Mutating an antibody Fv against a PTS sugar transporter subunit IIB

The target is subunit IIB of a PTS sugar transporter from Clostridia, possibly a single domain of it.

Target sequence: MKIITVCGMGLGTSLMMKMNIESVLKKLGKSAQIDNVDLGSIKGVDADLIIASKEMETRLNSLKCPKIFINNLIDQSELEQKLRDFFKN

Starting Fv: VH: EVKLVESGGGLVKPGGSLKLSCAASGFTLSSYFMSWIRQTPEKRLEWVATIAGIGSSAYYPDSVKGRFTISKDNARNTLYLQMSSLRSGDTALYYCTRLDYETIGFSVWGQGTTVTVSS VL: DVLMTQTPLSLPVSLGDQASISCRSSQSLTDFGGITDFEWYLQKPGQSPKLLIYKLSNRASGVPDRFSGSGSGTDFTLKISRVEAEDLGVYYCFQNYHLPPTFGSGTKLEIK

This is the structural model for those sequences.
């Protein structure tokens, strides 16, 4: 499974977002390849799920890939709930 | 009251090891990103390690990677920094910090614990 | 690593003066017009550092509105419109835009 993260605040924050996803996936008994992509490189991305900060929503709505938008990039509870919902489908 | 209390600092010879502890109270440690930040004798601040959530993911600068390990004991609500192969350049006041969800900044700091590496 | 250079190293002021502290990074901290993970910290004598400004220009909880942060690219500024005695200490800028995250060299604000 391949997850792409999109964050507009830089590489440090993108790393924290990735760390949060890894932590939640381990809790859920799941694994994934997680890579960060900036908006300039998002065209042509092949992924099973995009996880992005909420402010990216309008820029990513045209992509057909499933998407999760989060308000607080390092809030584990928010991410966990949204990933549980994703895996239920 | 949210509080962090560091301990375990001391004097150690080069090549030695120490394990620092950070007791957390007023919040659940496993819900937050935690970091160690050190302040050198020259008063420079340096990031040392960050650990996410329940403790499954951690990152370090190249200067300490392979020598330092950040970890959590969630049952004891305690963060650790295991240090090995210590060098004189590791001499510093070591702070435990909690990152805030909204700011993504170091919003809670302990008082620090001093590590001195000297022959 | 991104080098964060602050000027001046020491800034003597009178109470009520405006103060301005500069932080210059060795690499751009903004790709374009966005919010960046750039912060200011204040360390008062004998205390731990305290978050003052986050995401470039937002004041942390309890920080008075006399503090303002601004900047883009490689040049960043913290302004204090009317310095009070409680503002004395060492100010550090911090970036988490590039890995590893790094702090600035520090600026000591002191009374003349």
């Amino acid at each position: 499974m391949k997850i792409i993260t999109v964050c507009g605040m830089g590489l440090g924050t993108s790393l924290m977002m990735k760390m949060n996803i890894e932590s939640v996936l381990k809790k859920l008994g799941k694994s994934a390849q997680i890579d960060n992509v900036d908006l300039g490189s998002i065209k042509g991305v092949d992924a099973d799920l995009i996880i992005a900060s909420k402010e990216m929503e309008t820029r990513l709505n045209s992509l057909k890939c499933p998407k999760i938008f989060i308000n607080n990039l390092i809030d584990q509870s928010e991410l966990e709930q949204k990933l549980r919902d994703f895996f239920k489908n | 009251e949210v509080k962090l209390v560091e301990s375990g600092g001391g004097l150690v010879k080069p090549g030695g090891s120490l394990k620092l502890s950070c007791a957390a109270s007023g919040f659940t440690l496993s819900s937050y990103f935690m970091s160690w930040i050190r302040q050198t004798p020259e008063k420079r601040l340096e990031w040392v390690a960050t650990i996410a959530g329940i403790g499954s993911s951690a990152y370090y600068p190249d200067s300490v990677k392979g020598r330092f390990t950040i970890s959590k004991d969630n049952a004891r609500n305690t963060l650790y920094l295991q240090m090995s192969s210590l060098r004189s350049g590791d001499t510093a006041l070591y702070y435990c910090t909690r990152l805030d969800y909204e700011t993504i900044g170091f919003s809670v700091w302990g008082q620090g614990t001093t590590v001195t590496v000297s022959s | 690593d991104v080098l964060m250079t602050q000027t001046p190293l020491s800034l003597p002021v009178s109470l009520g003066d405006q103060a301005s502290i500069s932080c210059r990074s060795s690499q751009s901290l903004t790709d374009f017009g966005g919010i960046t993970d750039f912060e200011w910290y204040l360390q008062k004598p004998g205390q731990s550092p305290k978050l003052l400004i986050y995401k470039l220009s937002n004041r942390a909880s309890g920080v008075p509105d006399r503090f303002s942060g601004s900047g883009s690219g490689t040049d960043f500024t913290l302004k204090i419109s009317r310095v009070e005695a409680e503002d004395l200490g060492v100010y550090y800028c911090f970036q988490n835009y590039h890995l590893p995250p790094t702090f600035g060299s520090g600026t000591k604000l002191e009374i003349k």

H: and L: mark the heavy and light chains, each numbered sequentially, and residues without a prefix are the target's. All structures and binding outcomes here are computational estimates, and none has been measured.

At the start, the light chain sits against the target's M9–T13 stretch, where a loop enters a helix. L:N96 and L:Y97 make backbone hydrogen bonds there, L:D37 bonds to T13, and L:L99 rests on L11, G12 and L15. The heavy chain follows the helix, with H:F33, H:A52, H:Y59 and H:L99 around M16 and M19, while H:Y101 covers N72, I74 and D75.

The mutant L:Y97Q/L:L99K is expected to be a far weaker binder than the start. It has no reliable placement on the target. Tyrosine lay against M9 and G10 and leucine against L11 and L15, so polar replacements plausibly suit this greasy surface poorly.

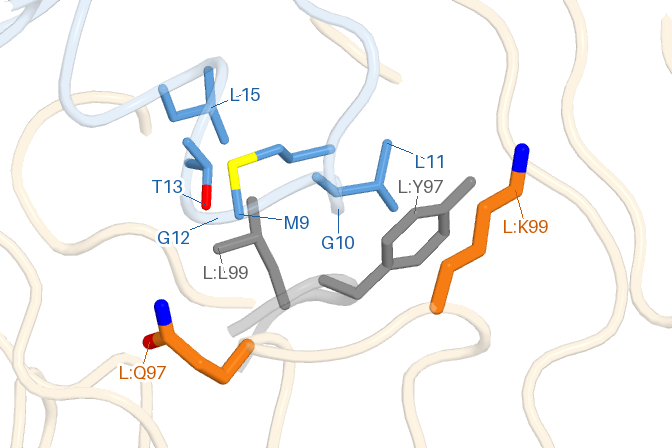
L:Y97Q/L:L99K near M9, L11 and L15, with old side chains gray, new ones orange and target residues blue. Only one of the repeated predictions is pictured each time, with dashes for its possible hydrogen bonds; some don't hold up in repeat predictions, and the text doesn't count them.

H:I51F/H:I54L/L:D37W/L:K55Q is expected to bind more weakly. Tryptophan reaches G12, T13 and M16 but gives up the aspartate's hydrogen bond to T13, and L:Q55 leaves M9. The Fv sits differently, with H:L54 now at K18, so the bulkier residues may not fit the original arrangement.

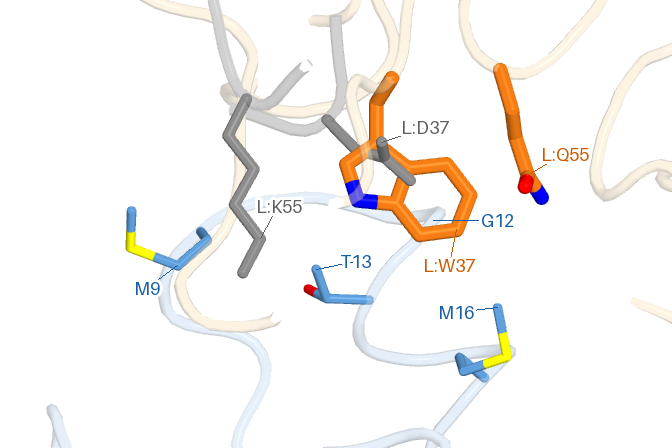
L:D37W/L:K55Q beside M9, T13 and M16.

For H:I54T/H:S56Q/L:K55I/L:Y97M, much weaker binding is expected. The mutant replaces a serine bonded to S23 and two side chains touching M9. Its position is too uncertain to show which change matters.

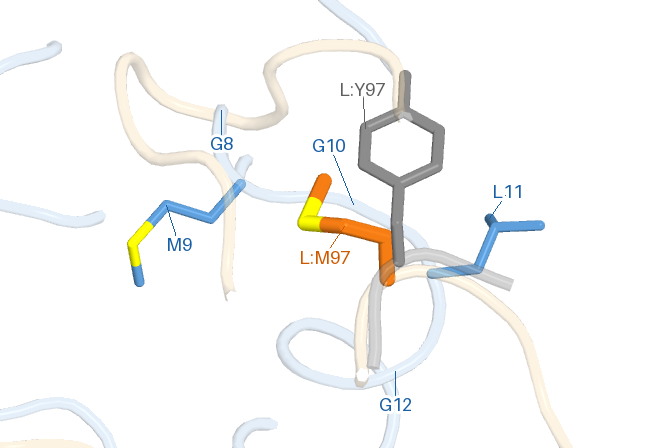
L:Y97M overlaid on the earlier pose, near M9, G10 and L11.

H:I51V/H:G53R/H:Y59H/L:N96D is also expected to be a far weaker binder. No trustworthy complex emerges. Histidine offers L15 and M19 a smaller, more polar ring, and the new charges at H:53 and L:96 could be costly to bury.

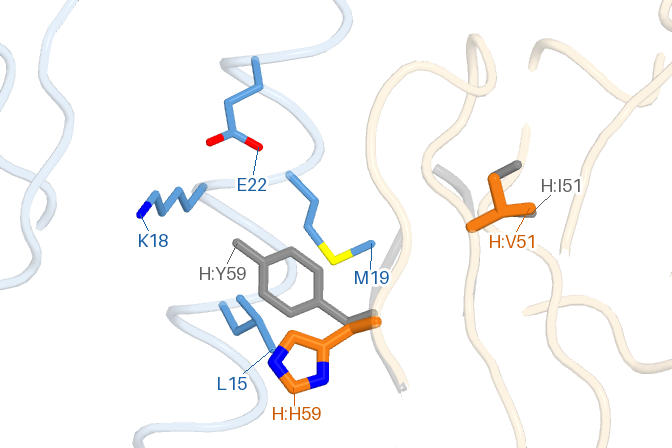
H:Y59H/H:I51V overlaid on the earlier pose, near L15 and M19.

With H:I104E/L:L99I, expected binding falls sharply. The docking is uncertain, but glutamate replaces a side chain that touched L73, and a carboxylate probably fits badly beside that hydrophobic residue. Isoleucine also reshapes the contact with L11 and L15.

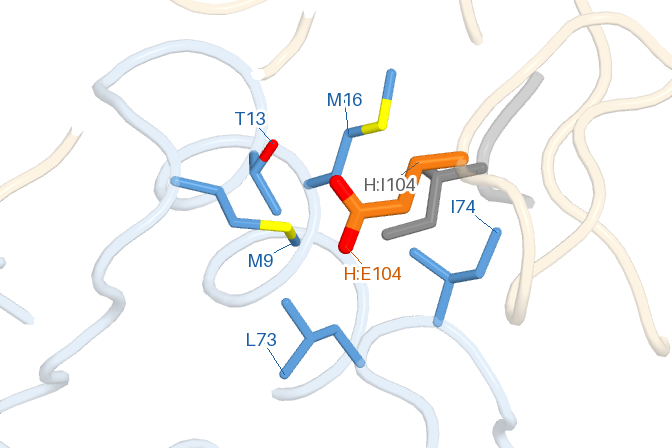
H:I104E overlaid on the earlier pose, among M16, L73 and I74.

H:S30L/H:G53A/L:I35L/L:L99I is expected to be a much weaker binder. The first three positions only graze the target, at Q76, S23, G8 and M9, and the mutant finds no dependable placement. The contacts do not explain so large a loss.

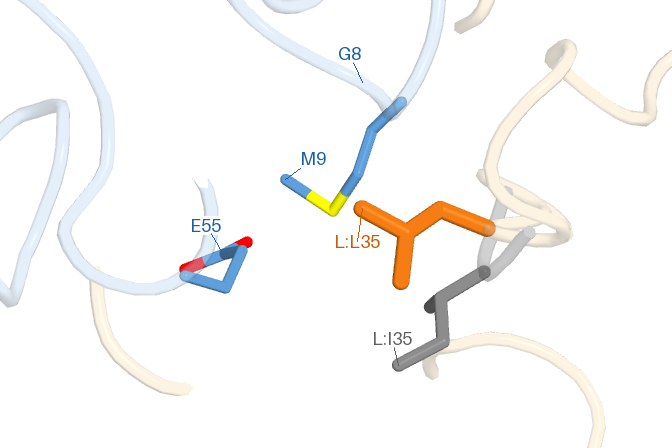
L:I35L overlaid on the earlier pose, near G8 and M9.

Far weaker binding is expected of H:G53P/H:Y59I/H:Y101F/H:E102S. Its structure on the target is unresolved. Proline may distort CDR-H2, H:59 loses its ring over L15 and M19, and H:101 loses a hydroxyl in the neighbourhood of N72 and D75.

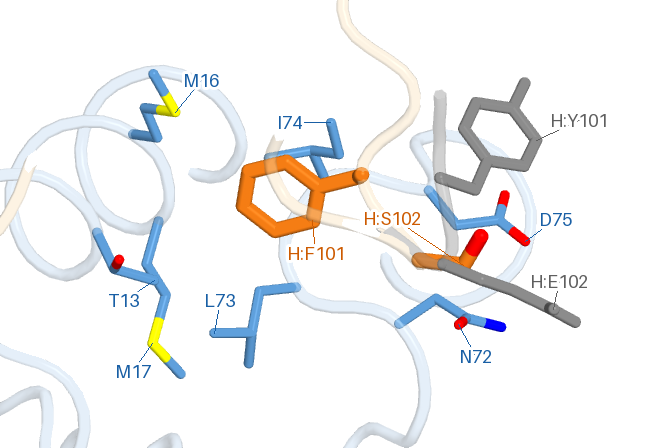
H:Y101F/H:E102S overlaid on the earlier pose, near N72, I74 and D75.

H:L99F/L:L99F is expected to bind far more weakly. The heavy-chain leucine met M16 and I74, and the light-chain one met L11, G12 and L15. Phenylalanine keeps their hydrophobic character, so size or shape is the likelier problem, though no clear binding mode is available to check.

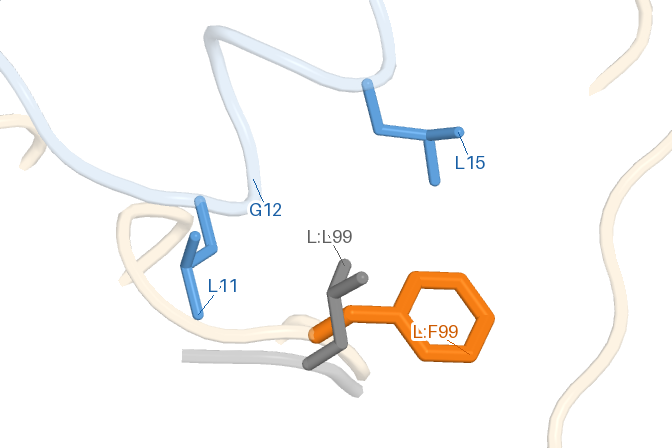
L:L99F overlaid on the earlier pose, beside L11, G12 and L15.

The mutant H:Y101Q/H:I104Y is expected to be a weaker binder. H:Y104 adds contact with M9 and T13 and a hydrogen bond to the L73 backbone, but H:Q101 keeps only I74, letting go of N72 and D75. The lost aromatic coverage may outweigh the gain.

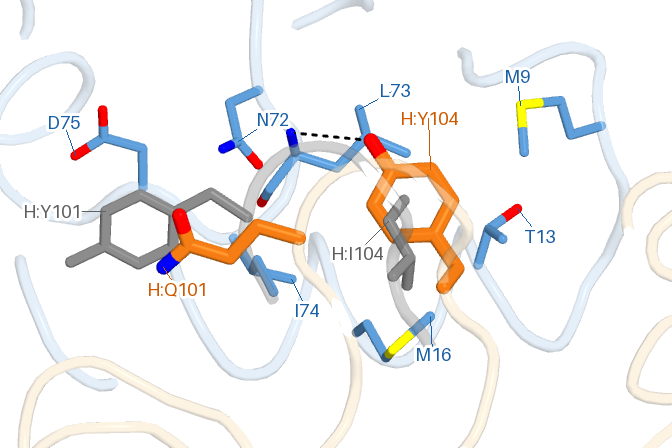
H:I104Y/H:Y101Q near T13, N72, L73, I74 and D75.

H:A52G/L:T36I/L:Y97F/L:L99V brings a large drop in expected binding. It trims side chains that touched M19, the M9–G10 loop and L15, and enlarges one at the edge of M9. With the placement in doubt, the cause cannot be assigned.

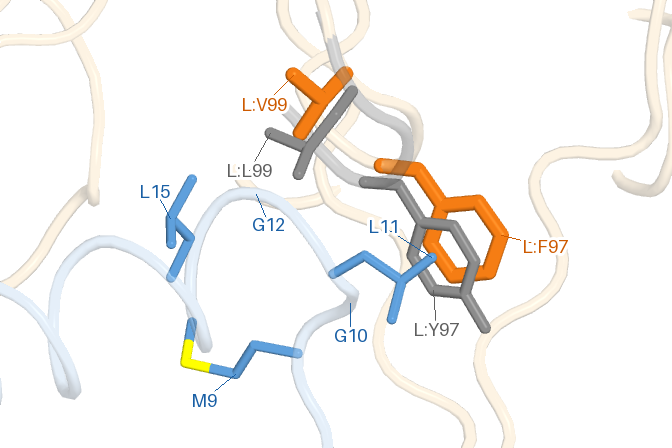
L:Y97F/L:L99V near M9, G10, L11 and L15.

H:I54Y/H:S56A/H:E102K/L:H98Y is expected to be a stronger binder than the start. Isoleucine merely brushed the target, whereas H:Y54 lies across S23, V24, K27, Q76 and E80, hydrogen bonding to K27 and E80 and, through backbone, to S23 and Q76. A ring tipped with a hydroxyl suits this mixed surface between two helices and probably drives the gain, although it is not tested alone. H:A56 loses the bond to S23 but stays against S23 and K26, while H:K102 and L:Y98 make only glancing contact. Elsewhere, L:D37 gains a bond to the G10 backbone, and some contact with M9 and L73 is lost. All four mutations are carried forward.

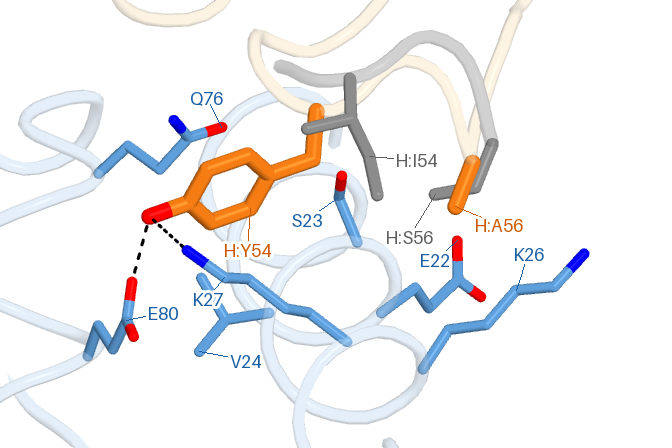
H:I54Y/H:S56A among S23, K26, K27, Q76 and E80.

Added to that design, L:D31P/L:N96L is expected to bind more strongly. L:L96 keeps the backbone bond to G12 and extends a nonpolar side chain to M16. L:P31 hardly meets G8, but L:G33 now forms a backbone bond with it, suggesting that proline steadies CDR-L1. This mutant becomes the best design so far.

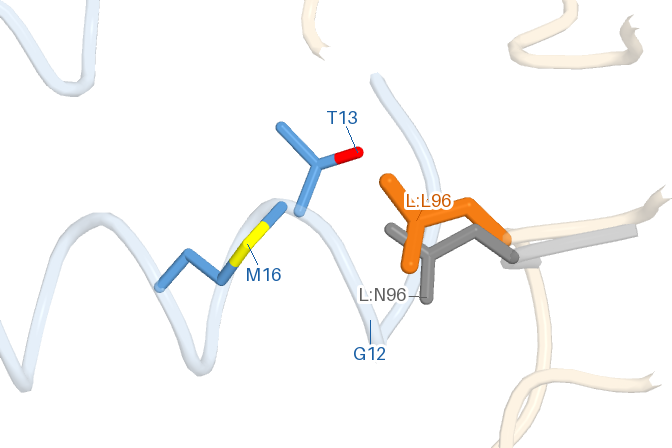
L:N96L beside G12, T13 and M16.

H:Y54L/H:A56S/H:S107D/L:L96N is expected to be far weaker as a binder than the best design so far. No credible placement remains. Leucine cannot make the tyrosine's side-chain hydrogen bonds, and L:96 returns to the asparagine that fell short of M16, either of which could contribute.

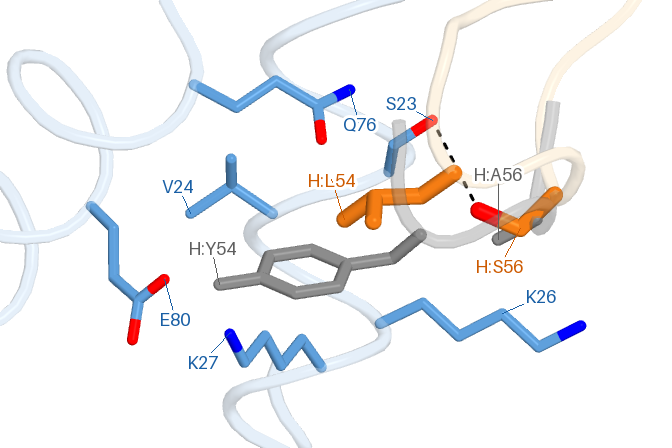
H:Y54L/H:A56S near S23, K27, Q76 and E80.

L:G33L/L:L99V leaves expected binding about the same. L:L33 retains the backbone bond to G8 and reaches E55 and M56, while L:V99 keeps L15 and trades G12 for L11. A gain and a loss may cancel, or both may be neutral. The mutant is not kept.

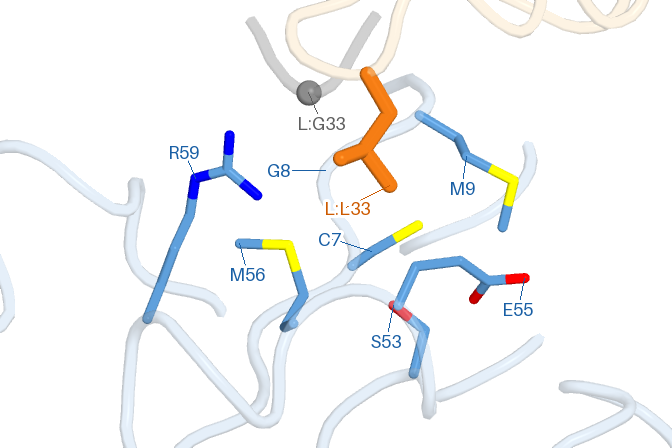
L:G33L near G8, E55 and M56.

For H:Y59G/H:L99N/L:Y97L/L:L99F, the expectation is a much weaker binder. H:G59 leaves L15 and scarcely reaches M19, and H:N99 draws back from M16 and I74. The light-chain replacements still meet the target, with L:L97 retaining its backbone bonds, but the L:G33 bond to G8 disappears. Uncovering the hydrophobic helix face is a likely cause.

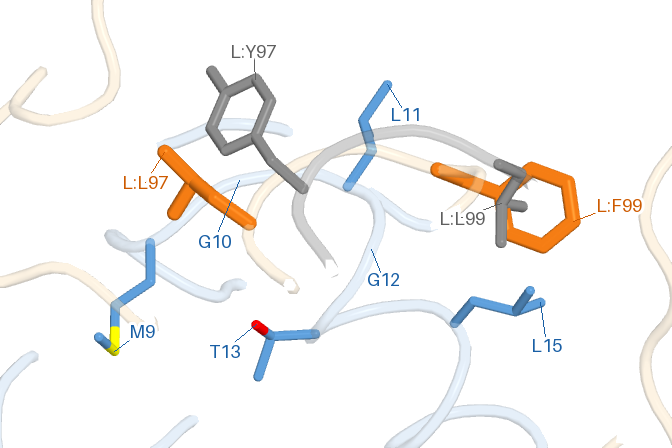
L:Y97L/L:L99F near M9, L11, G12 and L15.

H:T50V/H:L99I/H:S107D/L:G33L is expected to be a stronger binder than the best design so far. Valine swaps threonine's hydroxyl for a methyl and settles against M19. L:L33 again reaches E55 and M56, and L:F32 gains a backbone bond to G8. H:I99 keeps M16 but loses I74, and H:D107 has no steady contact. Added nonpolar contact at M19 and M56 may account for the gain, though no mutation is isolated. All four are kept.

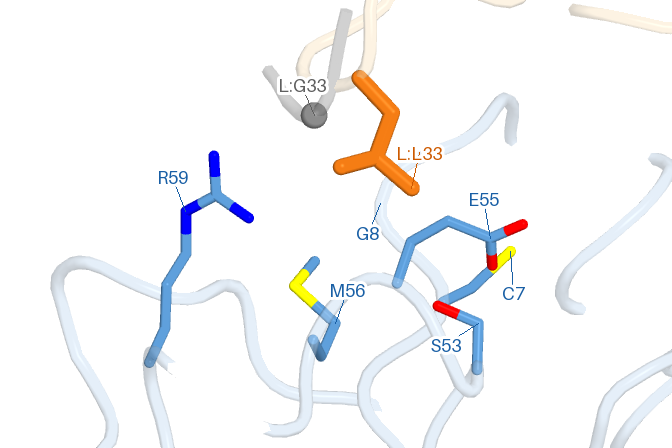
L:G33L beside G8, E55 and M56.

Against this new best design so far, H:V50T/L:L33G/L:I35D/L:L99V is expected to bind more weakly. Glycine gives up E55, M56 and the backbone bond to G8, aspartate mostly withdraws from M9, and L:V99 loses G12. H:T50 still touches M19, so the contacts point more toward the light chain.

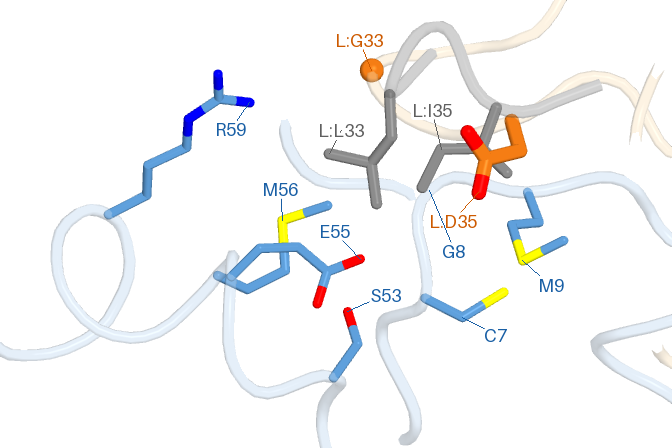
L:L33G/L:I35D near G8, M9, E55 and M56.

Weaker binding is expected for H:G53S/H:A56S/H:I104M/L:Y98I. The serines add hydrogen bonds to Q76 and S23, but H:S30 and H:Y54 lose their backbone bonds to Q76, so the new bonds may come at the expense of existing ones. H:M104 meets M16 and I74 as isoleucine did, and L:I98 loses a faint contact with L11.

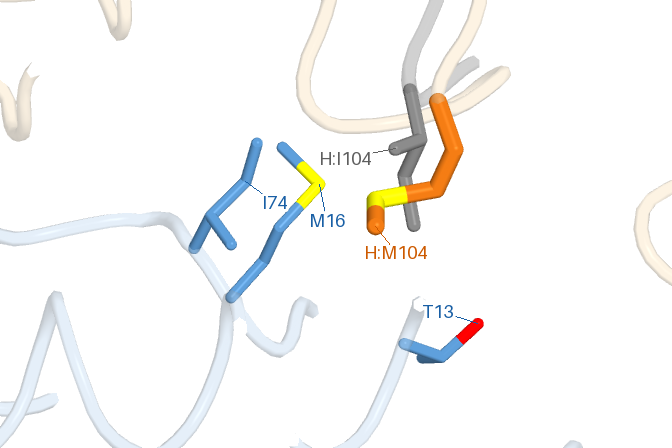
H:I104M near T13, M16 and I74.

The best design overall carries H:T50V/H:I54Y/H:S56A/H:L99I/H:E102K/H:S107D and L:D31P/L:G33L/L:N96L/L:H98Y. It is expected to be a far stronger binder than the start, and its interface is modelled with confidence.

Final Fv: VH: EVKLVESGGGLVKPGGSLKLSCAASGFTLSSYFMSWIRQTPEKRLEWVAVIAGYGASAYYPDSVKGRFTISKDNARNTLYLQMSSLRSGDTALYYCTRIDYKTIGFDVWGQGTTVTVSS VL: DVLMTQTPLSLPVSLGDQASISCRSSQSLTPFLGITDFEWYLQKPGQSPKLLIYKLSNRASGVPDRFSGSGSGTDFTLKISRVEAEDLGVYYCFQLYYLPPTFGSGTKLEIK

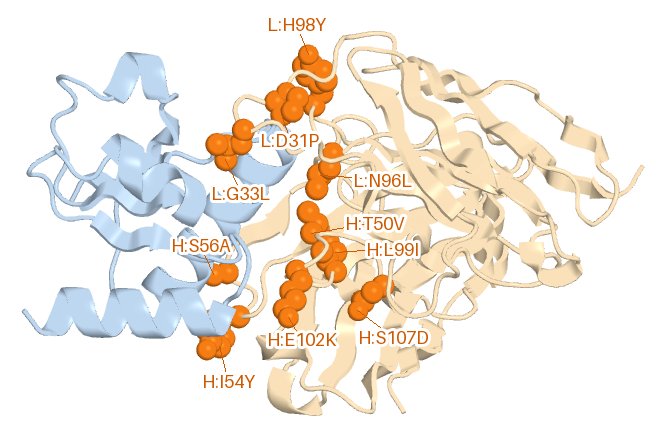
The final complex, with the target pale blue, the binder pale orange and side chains that differ from the start as orange spheres.

The predictions favor a binder that covers the hydrophobic helix face at L15, M16 and M19 with aromatics at H:33 and H:59, small nonpolar residues at H:50 and H:52, and aliphatic ones at H:99, H:104, L:96 and L:99. Toward the edges, they favor tyrosine at H:54, bridging K27 and E80, and at H:101, over N72, I74 and D75. The G8–G12 stretch is held by backbone hydrogen bonds from L:F32, L:L33, L:L96 and L:Y97, with nonpolar side chains around M9 and M56 and L:D37 bonded to T13.

Since mutations always come in groups, the cautions are inferences. The predictions disfavor charged or polar residues on the hydrophobic patches, loss of the contacting tyrosines, phenylalanine at position 99 of either chain, and replacing the glycine at H:53. An added hydrogen bond is not enough to raise predicted affinity when established contacts are lost with it.